# Mutating a minibinder against a Reelin domain-containing protein

The target is a Reelin domain-containing protein from *Pieris macdunnoughi*, or possibly one domain of it.

Target sequence: MISRLVVLFLLYWRHRTQPLSTIPYRFVASSAMYRPGMRITVSIEGVDTFKGFFIQARSVETNDWIGAWEKTPNTTVHPECSSVTHADPRDKSRATLVWRSPQHTHGRVYFTGTILKNYGTFWSNLIADAPQDPADLQIIG

Starting binder: MTQDELTDIMAGMEAFFMYMMEIIEEADRRRGSRRSRRRRERIRRLFMRAFRKMKREAVAEFKAEN

Modelled complex:
Amino acid sequence: MISRLVVLFLLYWRHRTQPLSTIPYRFVASSAMYRPGMRITVSIEGVDTFKGFFIQARSVETNDWIGAWEKTPNTTVHPECSSVTHADPRDKSRATLVWRSPQHTHGRVYFTGTILKNYGTFWSNLIADAPQDPADLQIIG
Amino acid sequence: MTQDELTDIMAGMEAFFMYMMEIIEEADRRRGSRRSRRRRERIRRLFMRAFRKMKREAVAEFKAEN
């Protein structure tokens, strides 16, 4: 059973996210479409530093967690929810993360999460920019 | 519990962990004795163990409901 303290912390934390228009980082993915067993690179970079991140991969079609992240000495992976975090809270100006798609499916993926400059300054509910799908252009129009 | 709720819990736990590590780093800057540093490292390890346990429990609760 999840502690009531954890739930209260989540509610407090969630209301303190910064306006998305103020984000000083680029959060990008090399593709929004995947073939079986494909690697996609997801990057965070900017002139400002950040101390951490929590990034998750989800299917556009089902909104389920999909795929797996490659672990590095600089990251911790959570395969249970297709997520990756920083290994330590040192200041970073760049993070490069590699996601592997499922072995037997193809589809569209989006990368969502939180980037933290520090505990009190973070941007949640981010979606990584990726090469634009022509169908997305029609949504704009 | 939903996928979005678990995602928010996991992200909040990482933010809280970062806050605790910042406190420990500040203490290391102010007090650098070997005894004090060893005690803080032990506390860091205990906190990391508890934090990983909490994350595993959150994921397990989600799976049991879904």

All structures and binding outcomes here are computed predictions, untested by experiment.

## V59L

Problem: V59 sits in helix 2 of the starting binder, which has no reliable placement on the target. Is predicted binding gained or reduced with V59L?

Solution: Neither; it's about the same. The larger side chain leaves the placement uncertain, and the starting design remains the parent.

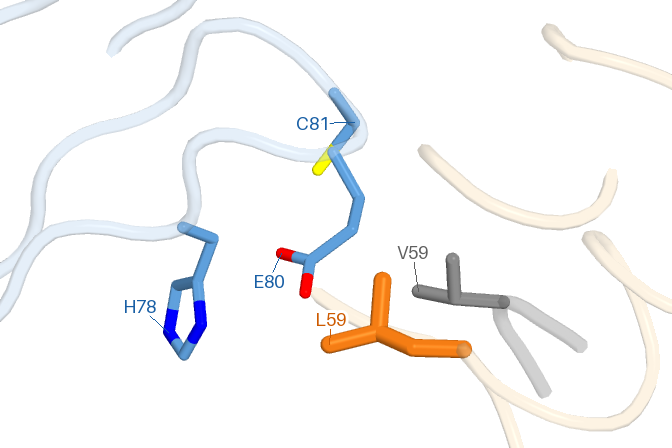
V59L near target H78, E80 and C81, with the old side chain gray, the new one orange and target residues blue. Only one of the repeated predictions is pictured each time, with dashes for its possible hydrogen bonds; the text counts only contacts that most of the models share.

## Q3R+E14A

Problem: Q3 and E14 lie in helix 1, with no dependable contacts. Does Q3R+E14A make a better predicted binder?

Solution: Yes, and it becomes the parent. R3 rests against target W65 and forms a salt bridge with D64, while A14 only grazes target T85. The charge pair may anchor the helix, but neither mutation is tested alone.

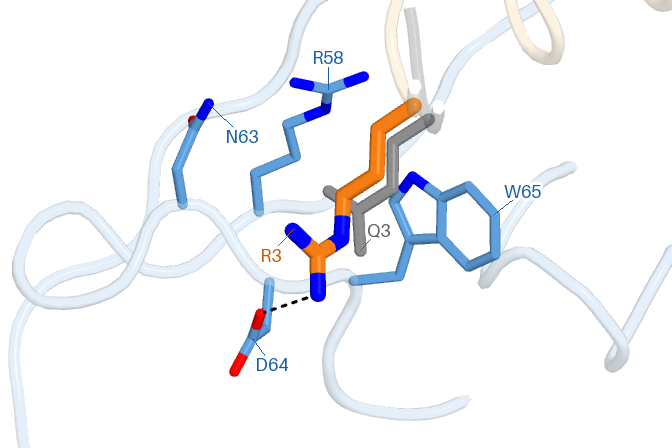
Q3R with target R58, N63, D64 and W65.

## Y19H

Problem: Y19, in helix 1, leans on target Y119. Does Y19H damage the interface?

Solution: No, predicted binding benefits greatly, and the mutation is kept. H19 meets the same tyrosine. Its smaller ring may fit more easily, though the contacts don't explain so large a gain.

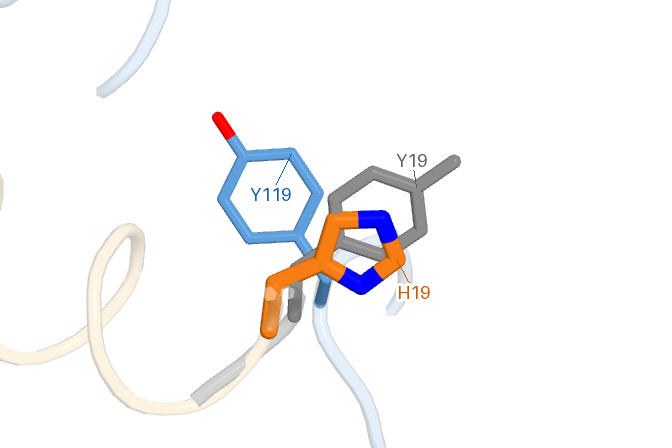
Y19H beside target Y119.

## I9P+E25F

Problem: In helix 1, I9 touches target L10 and E25 touches target P89. How does I9P+E25F compare with the parent in predicted affinity?

Solution: It falls far short, with no dependable binding position. Proline lacks the backbone NH that helical hydrogen bonding needs, making it a suspect, but E25F may contribute.

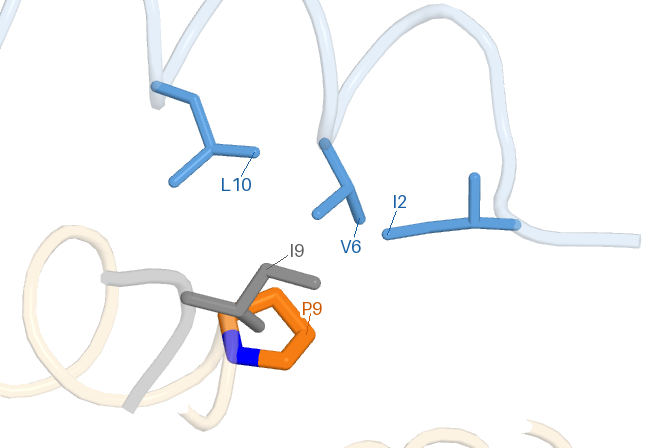
I9P laid onto the parent's pose, near target I2, V6 and L10.

## A11D

Problem: A11, in helix 1, sits against target F54. Is A11D an improvement?

Solution: No; modelled binding is neither better nor worse, so alanine stays. D11 still touches F54 and adds a salt bridge to target R14 and a hydrogen bond to T114. The cost of stripping water from aspartate may cancel these gains.

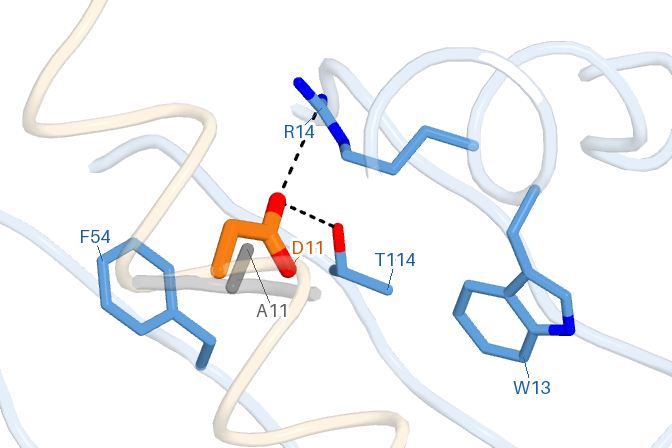
A11D among target W13, R14, F54 and T114.

## F16P

Problem: F16, midway along helix 1, contacts target F9. Does F16P strengthen or weaken predicted binding?

Solution: It weakens it sharply. P16 touches target L10 instead, and binder E22 loses its salt bridge to target K51 and its contact with P89. Proline probably distorts the helix.

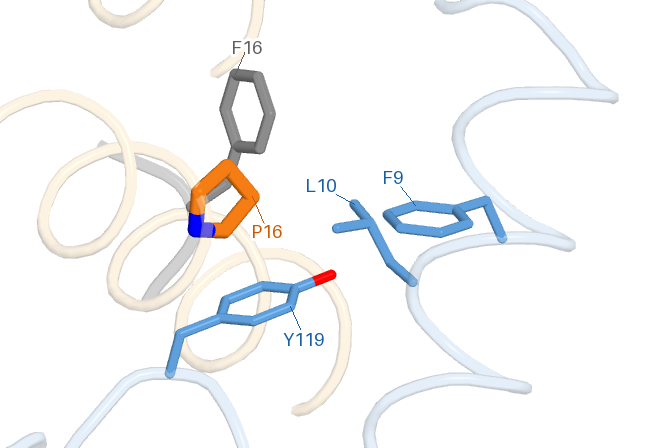
F16P with target F9, L10 and Y119.

## L6N

Problem: L6, in helix 1, lies against target W65. Does L6N make a better binder?

Solution: No, a much worse one in the prediction, with no settled placement. Polar asparagine is probably a poor substitute for leucine against tryptophan's broad ring.

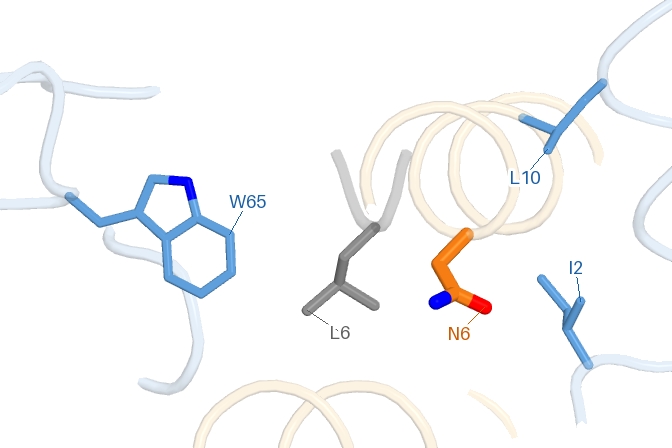
L6N laid onto the parent's pose, near target I2, L10 and W65.

## F16W+F51D

Problem: F16 in helix 1 touches target F9, and F51 in helix 2 touches target H78. Does F16W+F51D harm the interface?

Solution: No, binding is predicted to hold, and the parent stays. W16 just brushes target Y119, while D51 finds no lasting partner. Contacts shift elsewhere, with binder M13 reaching target I2, so rearrangement may offset the losses.

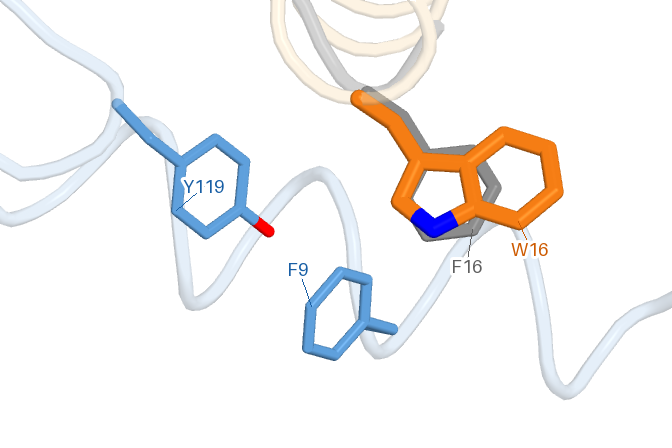
F16W with target F9 and Y119.

## I9D

Problem: I9 gives helix 1 a hydrophobic contact with target L10. How does I9D measure up to the parent?

Solution: Its predicted affinity falls far below, and its position becomes uncertain. A charge is probably costly against this greasy patch.

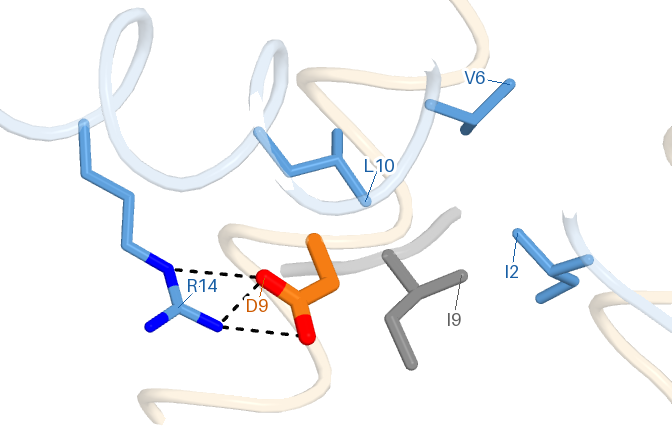
I9D near target I2, V6, L10 and R14.

## D8A

Problem: D8, in helix 1, forms a salt bridge with target R14. Does D8A improve binding?

Solution: Yes, it is a predicted improvement and becomes the parent. A8 still touches R14, binder I9 reaches target V7, and binder E57 reaches target M1. Alanine's preference for helices may outweigh the lost salt bridge.

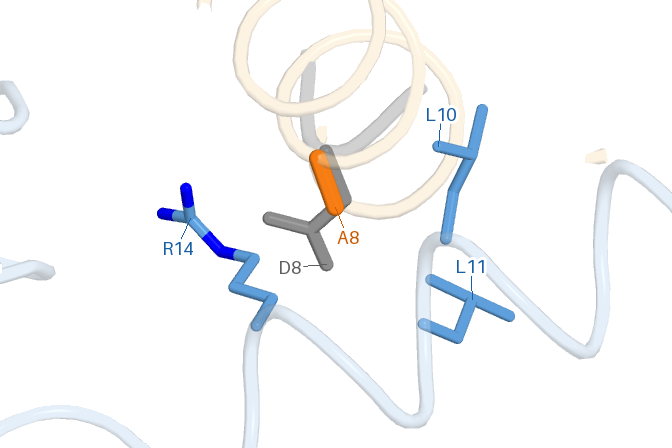
D8A beside target L10, L11 and R14.

## M10Q

Problem: M10, in helix 1, nestles among target F54, H78 and C81. Is binding gained or reduced with M10Q?

Solution: Predicted binding is greatly reduced, and no clear pose remains. Glutamine has a similar length, but its polar amide likely suits this largely nonpolar site poorly.

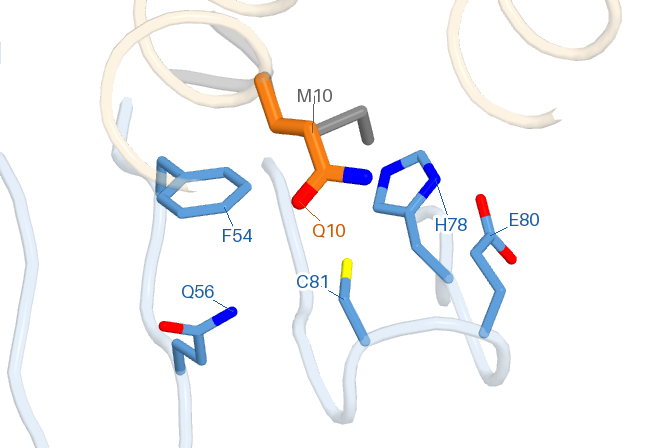
M10Q among target F54, Q56, H78, E80 and C81.

## A15F

Problem: A15, in helix 1, touches target W13 and Y119. Does A15F make the design a better binder?

Solution: No, it is predicted to be far worse. F15 reaches target W13, F53, F54, T114 and L116, but binder F16 loses target Y119 and binder M18 loses target N118. The ring may wedge its neighbours away.

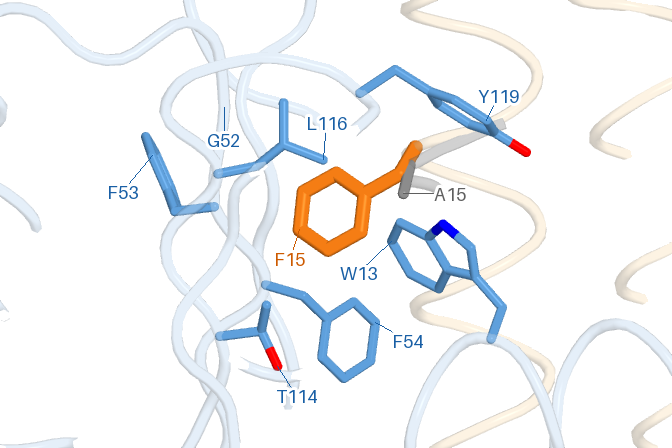
A15F with target W13, F53, F54, T114, L116 and Y119.

## E5P+A11G

Problem: In helix 1, E5 has no persistent target partner, while A11 meets target F54. Does E5P+A11G damage the interface?

Solution: Yes, modelled binding suffers badly, and the binder cannot be placed reliably. Proline and glycine both tend to destabilize helices, so either could be responsible.

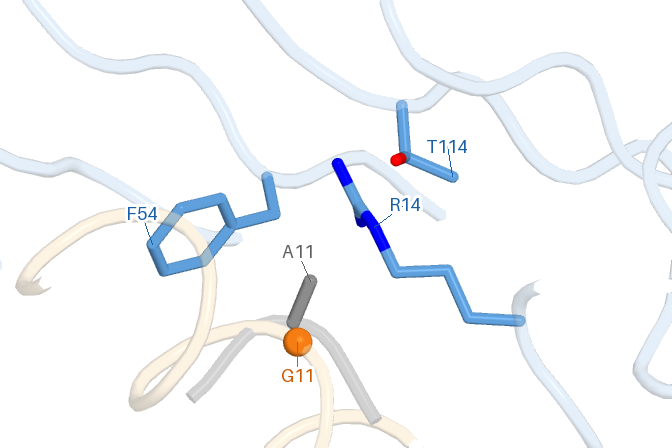
A11G laid onto the parent's pose, near target R14, F54 and T114.

## R52K+V59A

Problem: In helix 2, R52 makes no consistent contact, and V59 rests on target E80. How does R52K+V59A compare with the parent?

Solution: It trails far behind in predicted affinity. Neither new residue holds a target contact. Trimming valine may remove useful packing, although R52K cannot be ruled out.

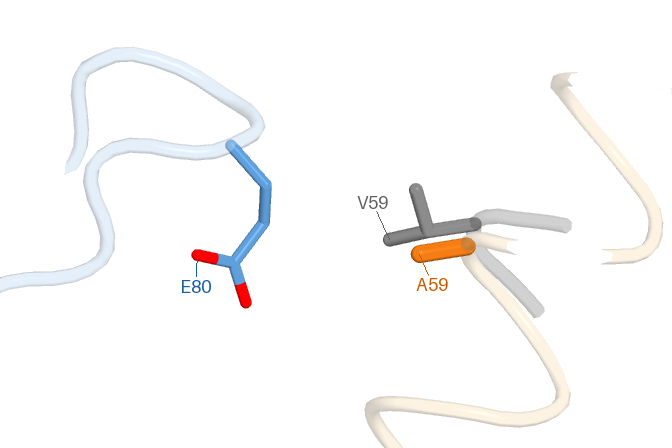
V59A beside target E80.

## M18L+K55M

Problem: M18 in helix 1 touches target K51, H86, P89, L116, N118 and Y119. K55 in helix 2 hydrogen-bonds to target H78 and forms a salt bridge with E80. Is M18L+K55M an improvement?

Solution: Yes, predicted binding improves, and both mutations carry forward. L18 keeps methionine's partners except Y119, while M55 trades the polar bonds for packing against H78. Binder A14 gains a backbone hydrogen bond to target H86, suggesting a better-seated helix, though either mutation could be the cause.

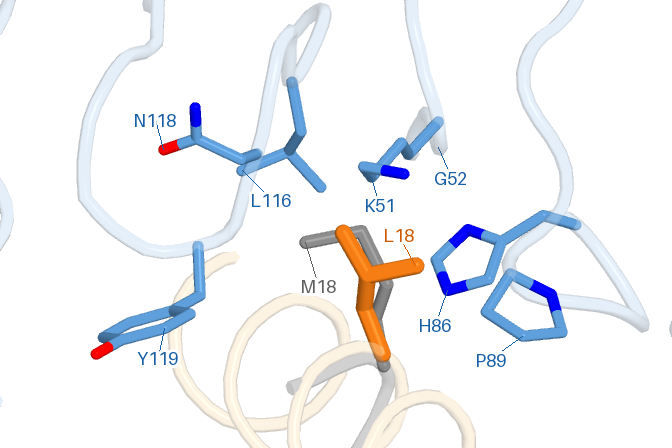
M18L among target K51, H86, P89, L116, N118 and Y119.

## A15F with L18 and M55 in place

Problem: In this parent, A15 of helix 1 touches target W13 and L116. Is predicted binding gained or reduced with A15F?

Solution: Neither; it's essentially unchanged, so alanine stays. F15 adds target G52, F53, H86 and T114, while binder F17, L18 and M48 give up some contact. The same mutation was very costly before, so M18L+K55M may help accommodate the ring.

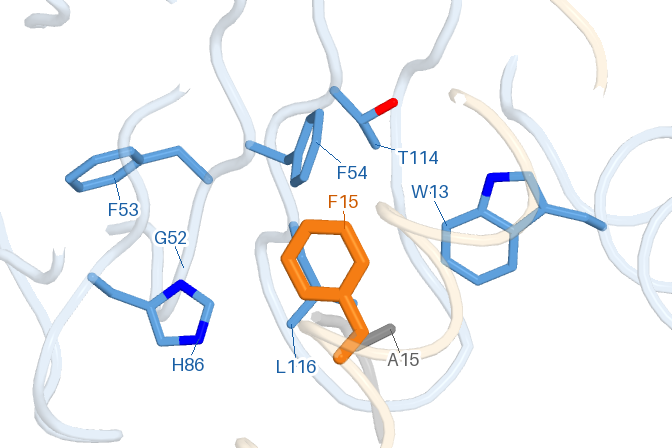
A15F with target W13, G52, F53, H86, T114 and L116.

## What this target wants from a binder

The best design carries Q3R+D8A+E14A+M18L+Y19H+K55M. It has a confidently modelled interface and is predicted to bind far better than the start.

Final binder: MTRDELTAIMAGMAAFFLHMMEIIEEADRRRGSRRSRRRRERIRRLFMRAFRKMMREAVAEFKAEN

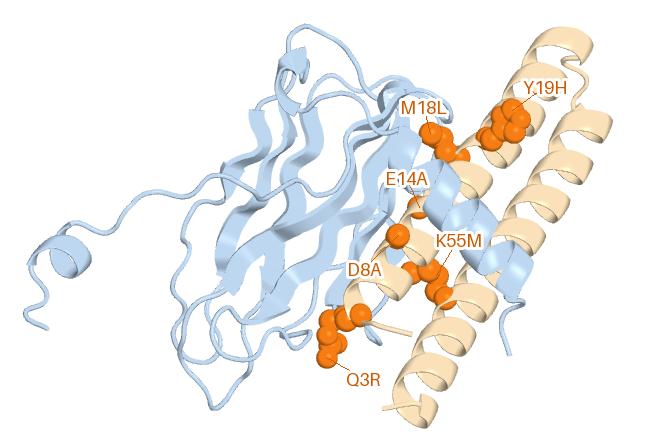
The final complex, with the target pale blue, the binder pale orange and side chains changed from the start as orange spheres.

The predictions favor an unbroken helix 1 with nonpolar side chains at key positions: L6 against target W65, I9 against target V7 and L10, and M10 against target F54 and C81. Binder L18 extends this surface to target H86, P89 and L116. Histidine is preferred to tyrosine at binder position 19, and alanine to aspartate at 8. Alanine also suffices at 11, 14 and 15.

Salt bridges flank this core in the model, joining binder R3, D4 and E22 to target D64, R58 and K51, respectively. Helix 2 adds packing through M55 on target H78 and V59 on target W65, E80 and C81, though the value of those contacts is not isolated.

The predictions disfavor proline in helix 1 and polar replacements at binder positions 6, 9 and 10, while phenylalanine at 15 is neutral at best. They also argue for judging a mutation by the whole interface: a new salt bridge can bring no gain, and a design can improve after losing one.